The target is a CatB-related O-acetyltransferase from Enterobacterales.

Target sequence: MTIGRYCSIAKNVKIMGSQHPTNWFTTSPIVYRDEFSIKEIAGISLTEGMYFNETLPAPKIGHDVWIGEGAILKGGIVVSDGAIIAANAVVTKDVPPYAVVAGVPARVIKYRFEPQIIRALVASSWWDYDFASLPKISDINLFLEEFNSGVSSGYINKAAIKMINISDVISSLK

Starting minibinder sequence: MDLGELMDEVQETFDLIKEAKKSKSKKEKKKNLKKLIKFVEKHGLPDTNIVVDKYKRLLEIHYPKLQ

Structure prediction before any mutation:
């Protein structure tokens, strides 16, 4: 699972990481999990063809994503850059860039900006740049103007970032 | 899994790493390293990658337990 930069994720945000067969005679894991020794004791034998992959892949969460308290994310979805997930939303589908989604099931209720601004923000990859040099301007048009000018002139440069593996750091400190 | 808790646990891990690096003596470093290891193991974080800058909590998290 990946979570990008500048994210704000509230408490009680859960992932739906599993699924059940909906087109078999039962949804119960009793017929496809080996840890249920009931398969042998009950005279129920899983023959070839009663395999089910119950695990959903992890969601991918982009940059500058805000997730409200109590939201539920289905595994395998992509939450694109700049998205907002409202509190208690149940998100079962991919979320477009800069979309605001809400409800059960969640749907897009608005976008943060006009389409041309969204395209400019996505293309800018501003989350890759040094935070201290980013324009501190609340007006989004002025932000983009100053950002693009600053990158062009060399005043705004890529962030000096470091990837840290937690096991490797622990080993280096021993 | 609670993603908000994961974010907080990663932040605490980073803070514990900073404490261990700032230790003034071998004895203090050993104590702080034990605290870091215990926390990381409790929360299942050893194989997690984080992306940070020098002065900001800019967390890009690669959590391998979910594919």
């Amino acid at each position: 699972m990946t979570i990008g930069r500048y994210c704000s994720i509230a408490k009680n945000v859960k992932i739906m990481g599993s699924q059940h067969p909906t087109n078999w005679f039962t949804t119960s894991p009793i017929v496809y999990r080996d840890e249920f020794s009931i398969k042998e004791i009950a005279g129920i034998s899983l023959t070839e063809g009663m395999y089910f992959n119950e695990t959903l892949p992890a969601p991918k969460i982009g940059h500058d994503v805000w997730i409200g308290e109590g939201a539920i994310l289905k595994g395998g979805i992509v939450v694109s850059d700049g998205a907002i997930i409202a509190a208690n939303a149940v998100v079962t589908k991919d979320v477009p860039p800069y979309a605001v989604v809400a409800g059960v099931p969640a749907r897009v209720i608005k976008y943060r900006f006009e389409p041309q601004i969204i395209r400019a923000l996505v293309a800018s990859s501003w989350w890759d740049y040094d935070f201290a040099s980013l324009p501190k301007i609340s007006d989004i048009n002025l932000f983009l103007e100053e950002f693009n000018s600053g990158v062009s002139s060399g005043y705004i440069n890529k962030a000096a970032i470091k990837m840290i593996n937690i096991s490797d750091v622990i080993s280096s400190l021993k | 899994m609670d993603l908000g808790e994961l974010m907080d646990e990663v932040q605490e891990t980073f803070d514990l790493i900073k404490e261990a690096k700032k230790s003034k003596s071998k004895k203090e470093k050993k104590k702080n390293l034990k605290k870091l290891i215990k926390f990381v193991e409790k929360h299942g974080l050893p194989d997690t990658n984080i992306v940070v800058d020098k002065y900001k909590r800019l967390l890009e998290i690669h959590y391998p337990k979910l594919q």

All structures and binding effects described here were predicted by computation, and none was measured in a laboratory.

The first variant changed binder leucine 45 to proline, at a loop position that only grazed target Ile166. The modelled interaction became far weaker, and the starting design remained the parent, the best design so far and the basis for the next mutation. No reliable pose emerged, perhaps because proline's rigid ring distorted the loop.

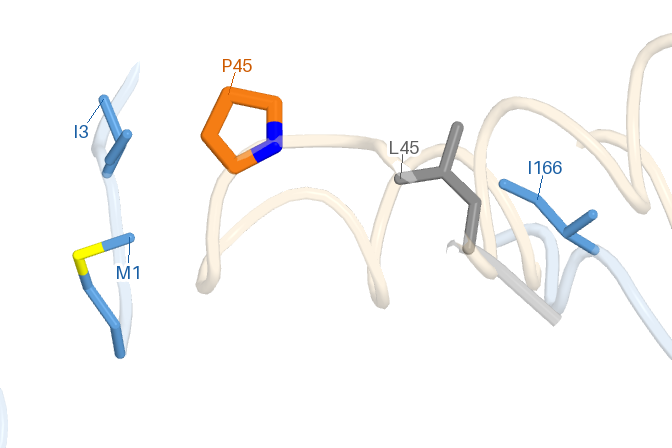
Leucine 45 to proline, overlaid on the parent's pose near target Met1, Ile3 and Ile166, with the old side chain gray, the new one orange and target residues blue. These views use one predicted model apiece and draw its polar contacts as dashes; the text follows the consensus of the predictions, so the two can differ.

Mutating leucine 59 to methionine altered a second-strand residue that lightly brushed target Ile3, Gly4 and Arg5. This strengthened the modelled interaction, and the variant became the parent. Methionine packed against target Arg5 and Tyr6, which its longer, more flexible side chain probably reached more easily.

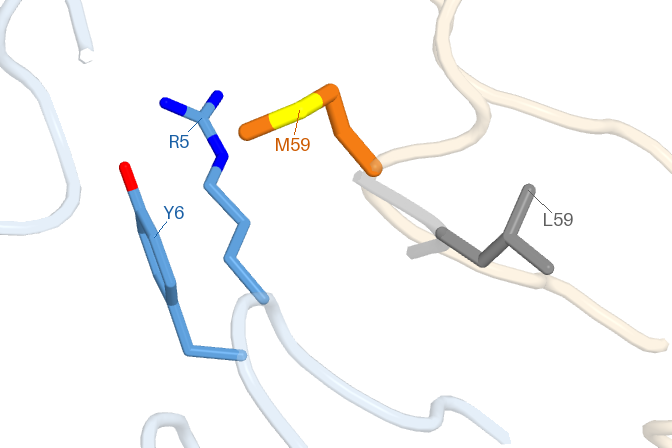
Leucine 59 to methionine, with target Arg5 and Tyr6.

In the binder's second helix, where it rested on target Ile170, leucine 36 was changed to phenylalanine. A much weaker modelled interaction resulted, and the mutation was dropped. The complex could not be placed with confidence; the ring may have been too bulky for this spot.

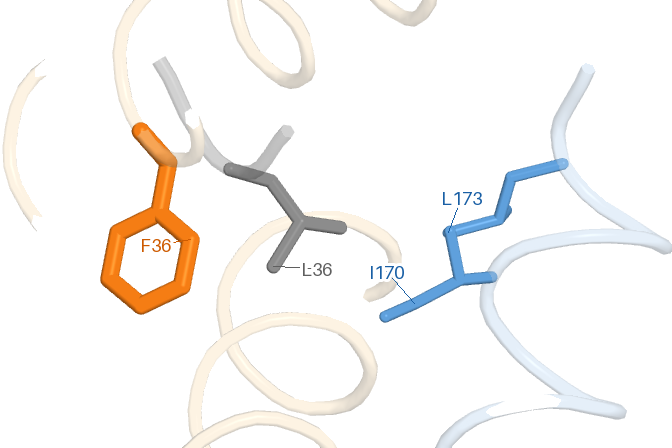
Leucine 36 to phenylalanine, overlaid on the parent's pose beside target Ile170 and Leu173.

Leucine 3 to isoleucine came next. This first-helix leucine lay against target Met1, Ile3, Ile9 and Val13, and made a backbone hydrogen bond to Val13. The modelled interaction was essentially unchanged, so leucine stayed. Isoleucine kept the bond and traded target Ile3 for Ile15, suggesting that this hydrophobic patch accepts either shape.

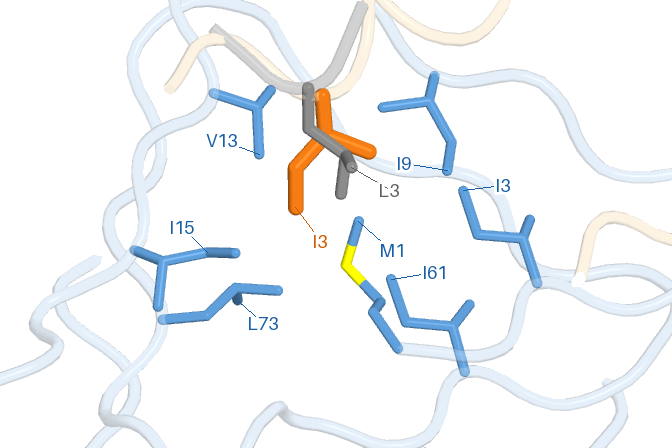
Leucine 3 to isoleucine, among target Met1, Ile3, Ile9, Val13 and Ile15.

Another variant changed glutamate 60 to methionine. On the second strand, the glutamate had packed against target Gly4 and Arg5 and formed a salt bridge with the arginine. The modelled interaction weakened, and the parent was kept. Methionine preserved the packing but not the salt bridge, so the negative charge probably contributed.

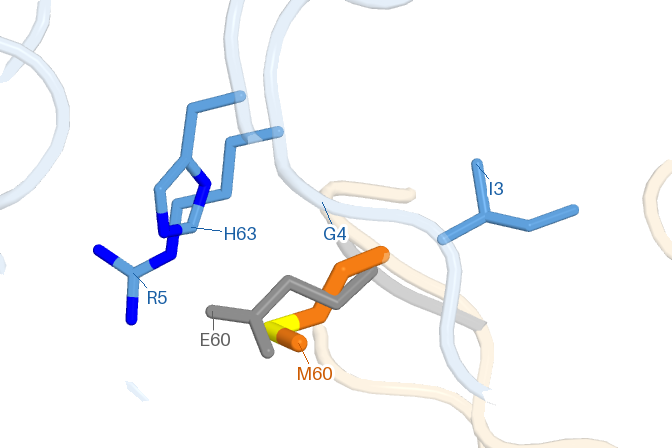
Glutamate 60 to methionine, near target Gly4 and Arg5.

The same contacts were tested by mutating glutamate 60 to arginine. This variant was set aside, its modelled interaction being weaker than the parent's. Arginine merely skimmed target Ile3, Gly4 and Arg5, plausibly because like charges now repelled where opposite ones had attracted.

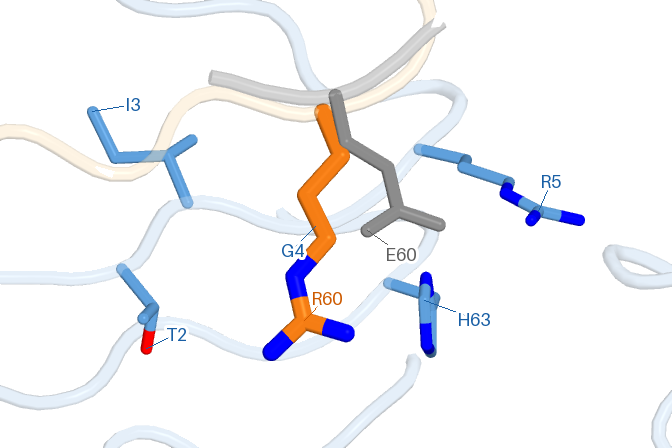
Glutamate 60 to arginine, near target Ile3, Gly4 and Arg5.

Proline 46 to glycine altered a loop residue with no consistent target contact in the parent. The modelled interaction grew stronger, and glycine was carried forward. Its backbone hydrogen-bonded to target Ser167, although proline had done likewise in the starting design. Glycine's flexibility may have let the loop settle more comfortably.

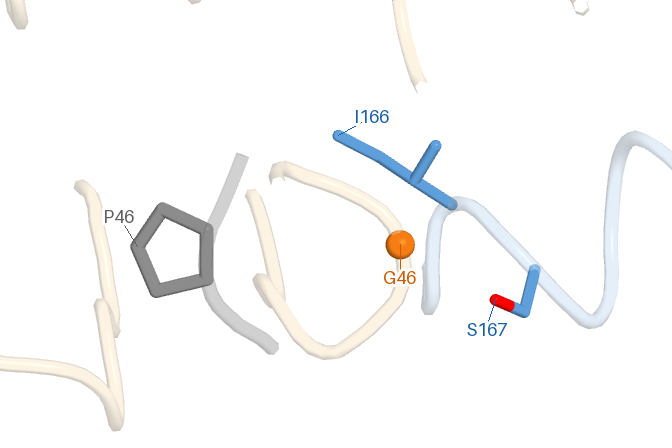
Proline 46 to glycine, with the parent overlaid on the variant's pose beside target Ile166 and Ser167.

On the first strand, where it contacted target Ile161 and Met163, valine 51 was mutated to isoleucine. Valine was retained, because the modelled interaction got weaker. Isoleucine touched the same partners, but binder Ile50 and Val52 both lost their packing on target Ile164. The extra methyl group may have nudged the strand out of position.

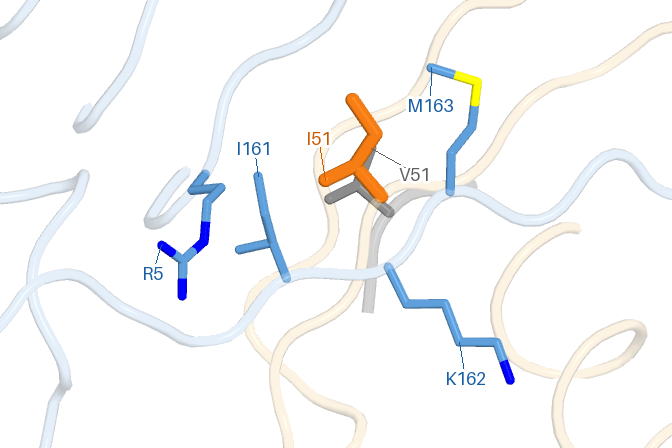
Valine 51 to isoleucine, with target Ile161, Lys162 and Met163.

Aspartate 2 to isoleucine changed a loop residue that packed on target Asn12, hydrogen-bonded to its backbone and formed a salt bridge with target Lys14. The modelled interaction weakened sharply, and the mutation was discarded. Isoleucine still touched both residues but could make neither polar bond, the likely cause of the decline.

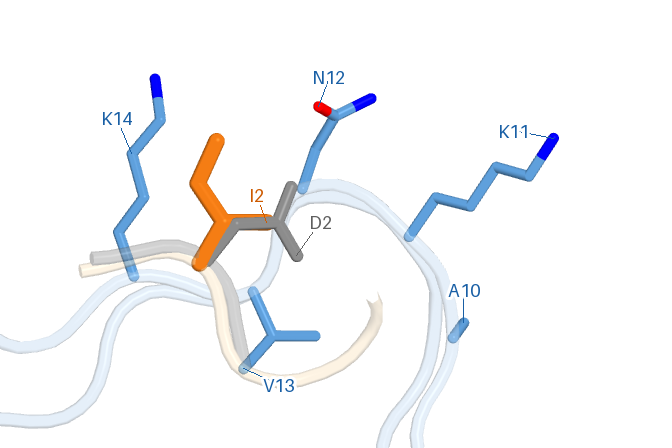
Aspartate 2 to isoleucine, beside target Asn12 and Lys14.

Lysine 56 to glycine fell in the loop between the binder's strands, where the lysine had no lasting contact with the target. With a stronger modelled interaction, this variant took over as parent. Glycine made no steady contact either, although binder Val52 gained packing on target Lys162. The contacts offer little explanation; glycine may have eased the turn.

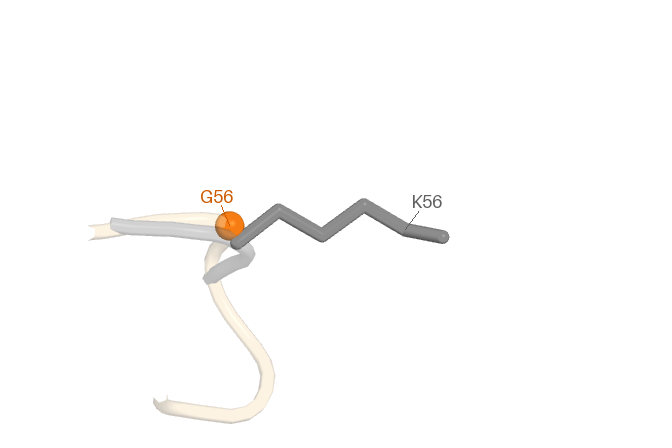
Lysine 56 to glycine, with no target residue close enough to draw.

Leucine 36 to tyrosine returned to the helix position lying on target Ile170. The modelled interaction was far weaker, leaving the parent in place. Tyrosine packed against target Val169 and Ile170 and hydrogen-bonded to the backbone of Ile166, while binder Val40 lost contact with Ile170. As with phenylalanine, the ring probably crowded the site, and a new hydrogen bond did not compensate.

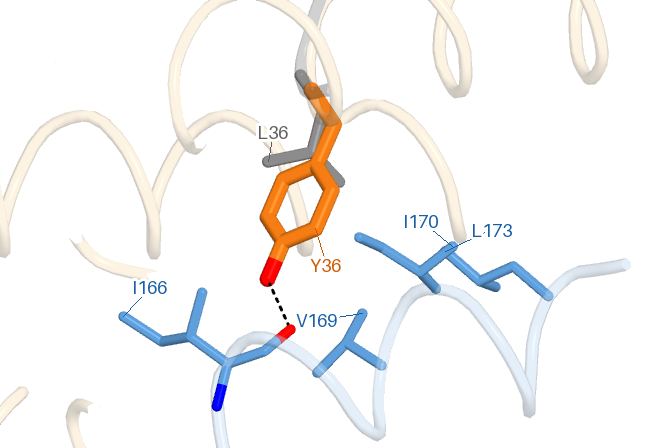
Leucine 36 to tyrosine, with target Ile166, Val169, Ile170 and Leu173.

Near the binder's C-terminus, leucine 66 to glutamine replaced a loop residue that leaned on target Ile15 and Ala58. The modelled interaction hardly moved, and the mutation was not adopted. Glutamine exchanged that packing for a hydrogen bond to the backbone of Ala58, apparently an even trade.

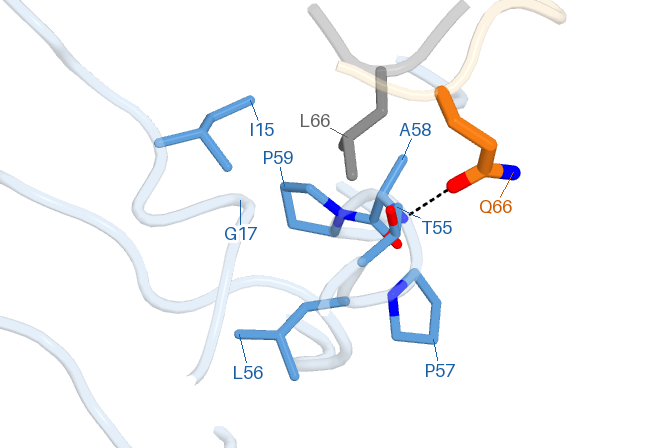
Leucine 66 to glutamine, near target Ile15 and Ala58.

In the first helix, leucine 6 to phenylalanine changed a residue that scarcely reached target Met1. Parent and variant had modelled interactions of similar strength, so the parent stood. The ring packed on target Met1 and Ile3, while binder His62 lost contact with target Met163. Added packing evidently need not bring a net gain.

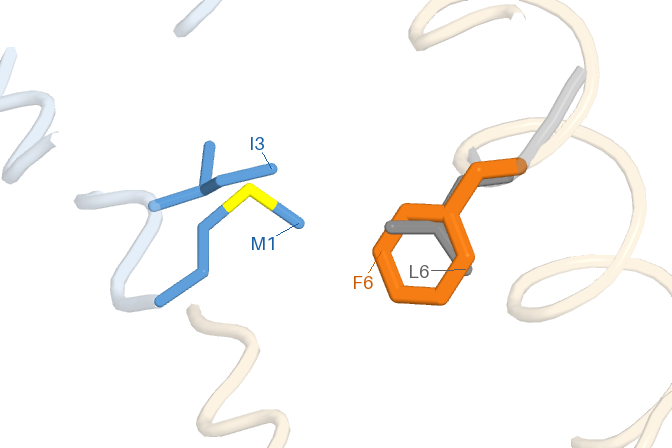
Leucine 6 to phenylalanine, with target Met1 and Ile3.

Glycine 46 to proline restored the original residue where the binder's backbone hydrogen-bonded to target Ser167. The modelled interaction got weaker, and glycine was kept. Proline retained the bonding, so the contacts did not explain the difference, but both comparisons were consistent with a loop that benefits from flexibility.

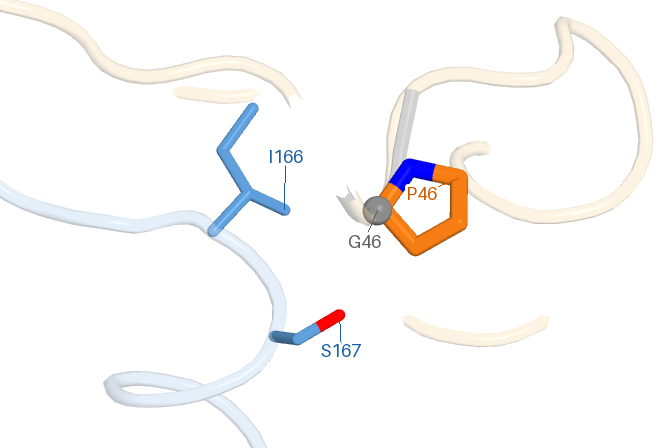
Glycine 46 to proline, beside target Ile166 and Ser167.

Glutamate 60 to aspartate shortened the side chain that lay across target Gly4 and formed a salt bridge with Arg5. It weakened the modelled interaction and was not kept. Aspartate held the salt bridge and packing with Arg5 but lost Gly4. Together with the methionine and arginine variants, this suggested that both charge and reach mattered.

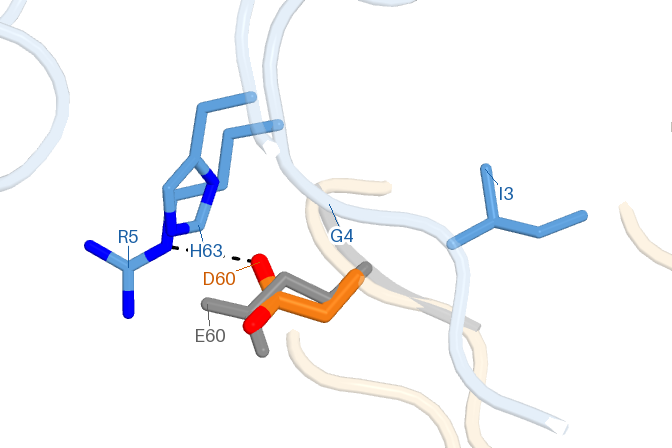
Glutamate 60 to aspartate, near target Gly4 and Arg5.

The best design combined leucine 59 to methionine, proline 46 to glycine and lysine 56 to glycine. Its modelled interaction was far stronger than the starting design's, and its interface was predicted with confidence.

Final sequence: MDLGELMDEVQETFDLIKEAKKSKSKKEKKKNLKKLIKFVEKHGLGDTNIVVDKYGRLMEIHYPKLQ

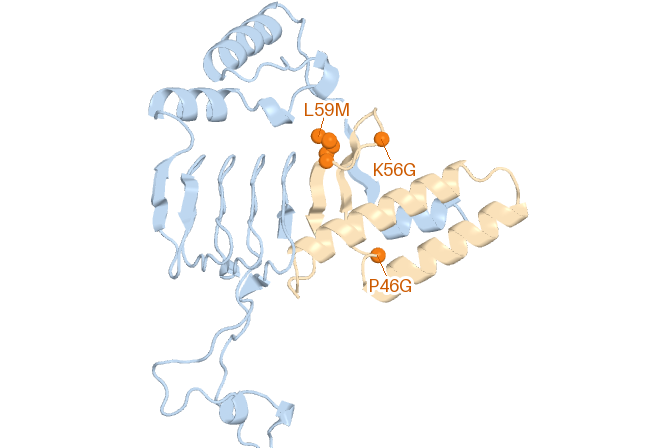
The final complex, with the target pale blue, the binder pale orange and the side chains that differ from the start as orange spheres.

Overall, the predictions favored a binder that paired backbone to backbone with two stretches of the target: binder Ile61 and Tyr63 with target Ile3 and Met1, and binder Ile50 and Val52 with target Ile164 and Lys162. Aliphatic side chains covered the hydrophobic surfaces, with leucine or isoleucine at binder position 3 against target Met1, Val13 and Ile15, leucine at 36 against target Ile170, valine at 51 against target Ile161 and Met163, and methionine at 59 against target Arg5 and Tyr6.

The predictions also favored acids opposite the target's basic residues, namely binder Asp2 at Lys14 and binder Glu60 at Arg5, and glycine at binder loop positions 46 and 56. They disfavored aromatic rings at binder position 36, proline at 45 or 46, isoleucine at 2 or 51, and a neutral, positive or shorter side chain at 60.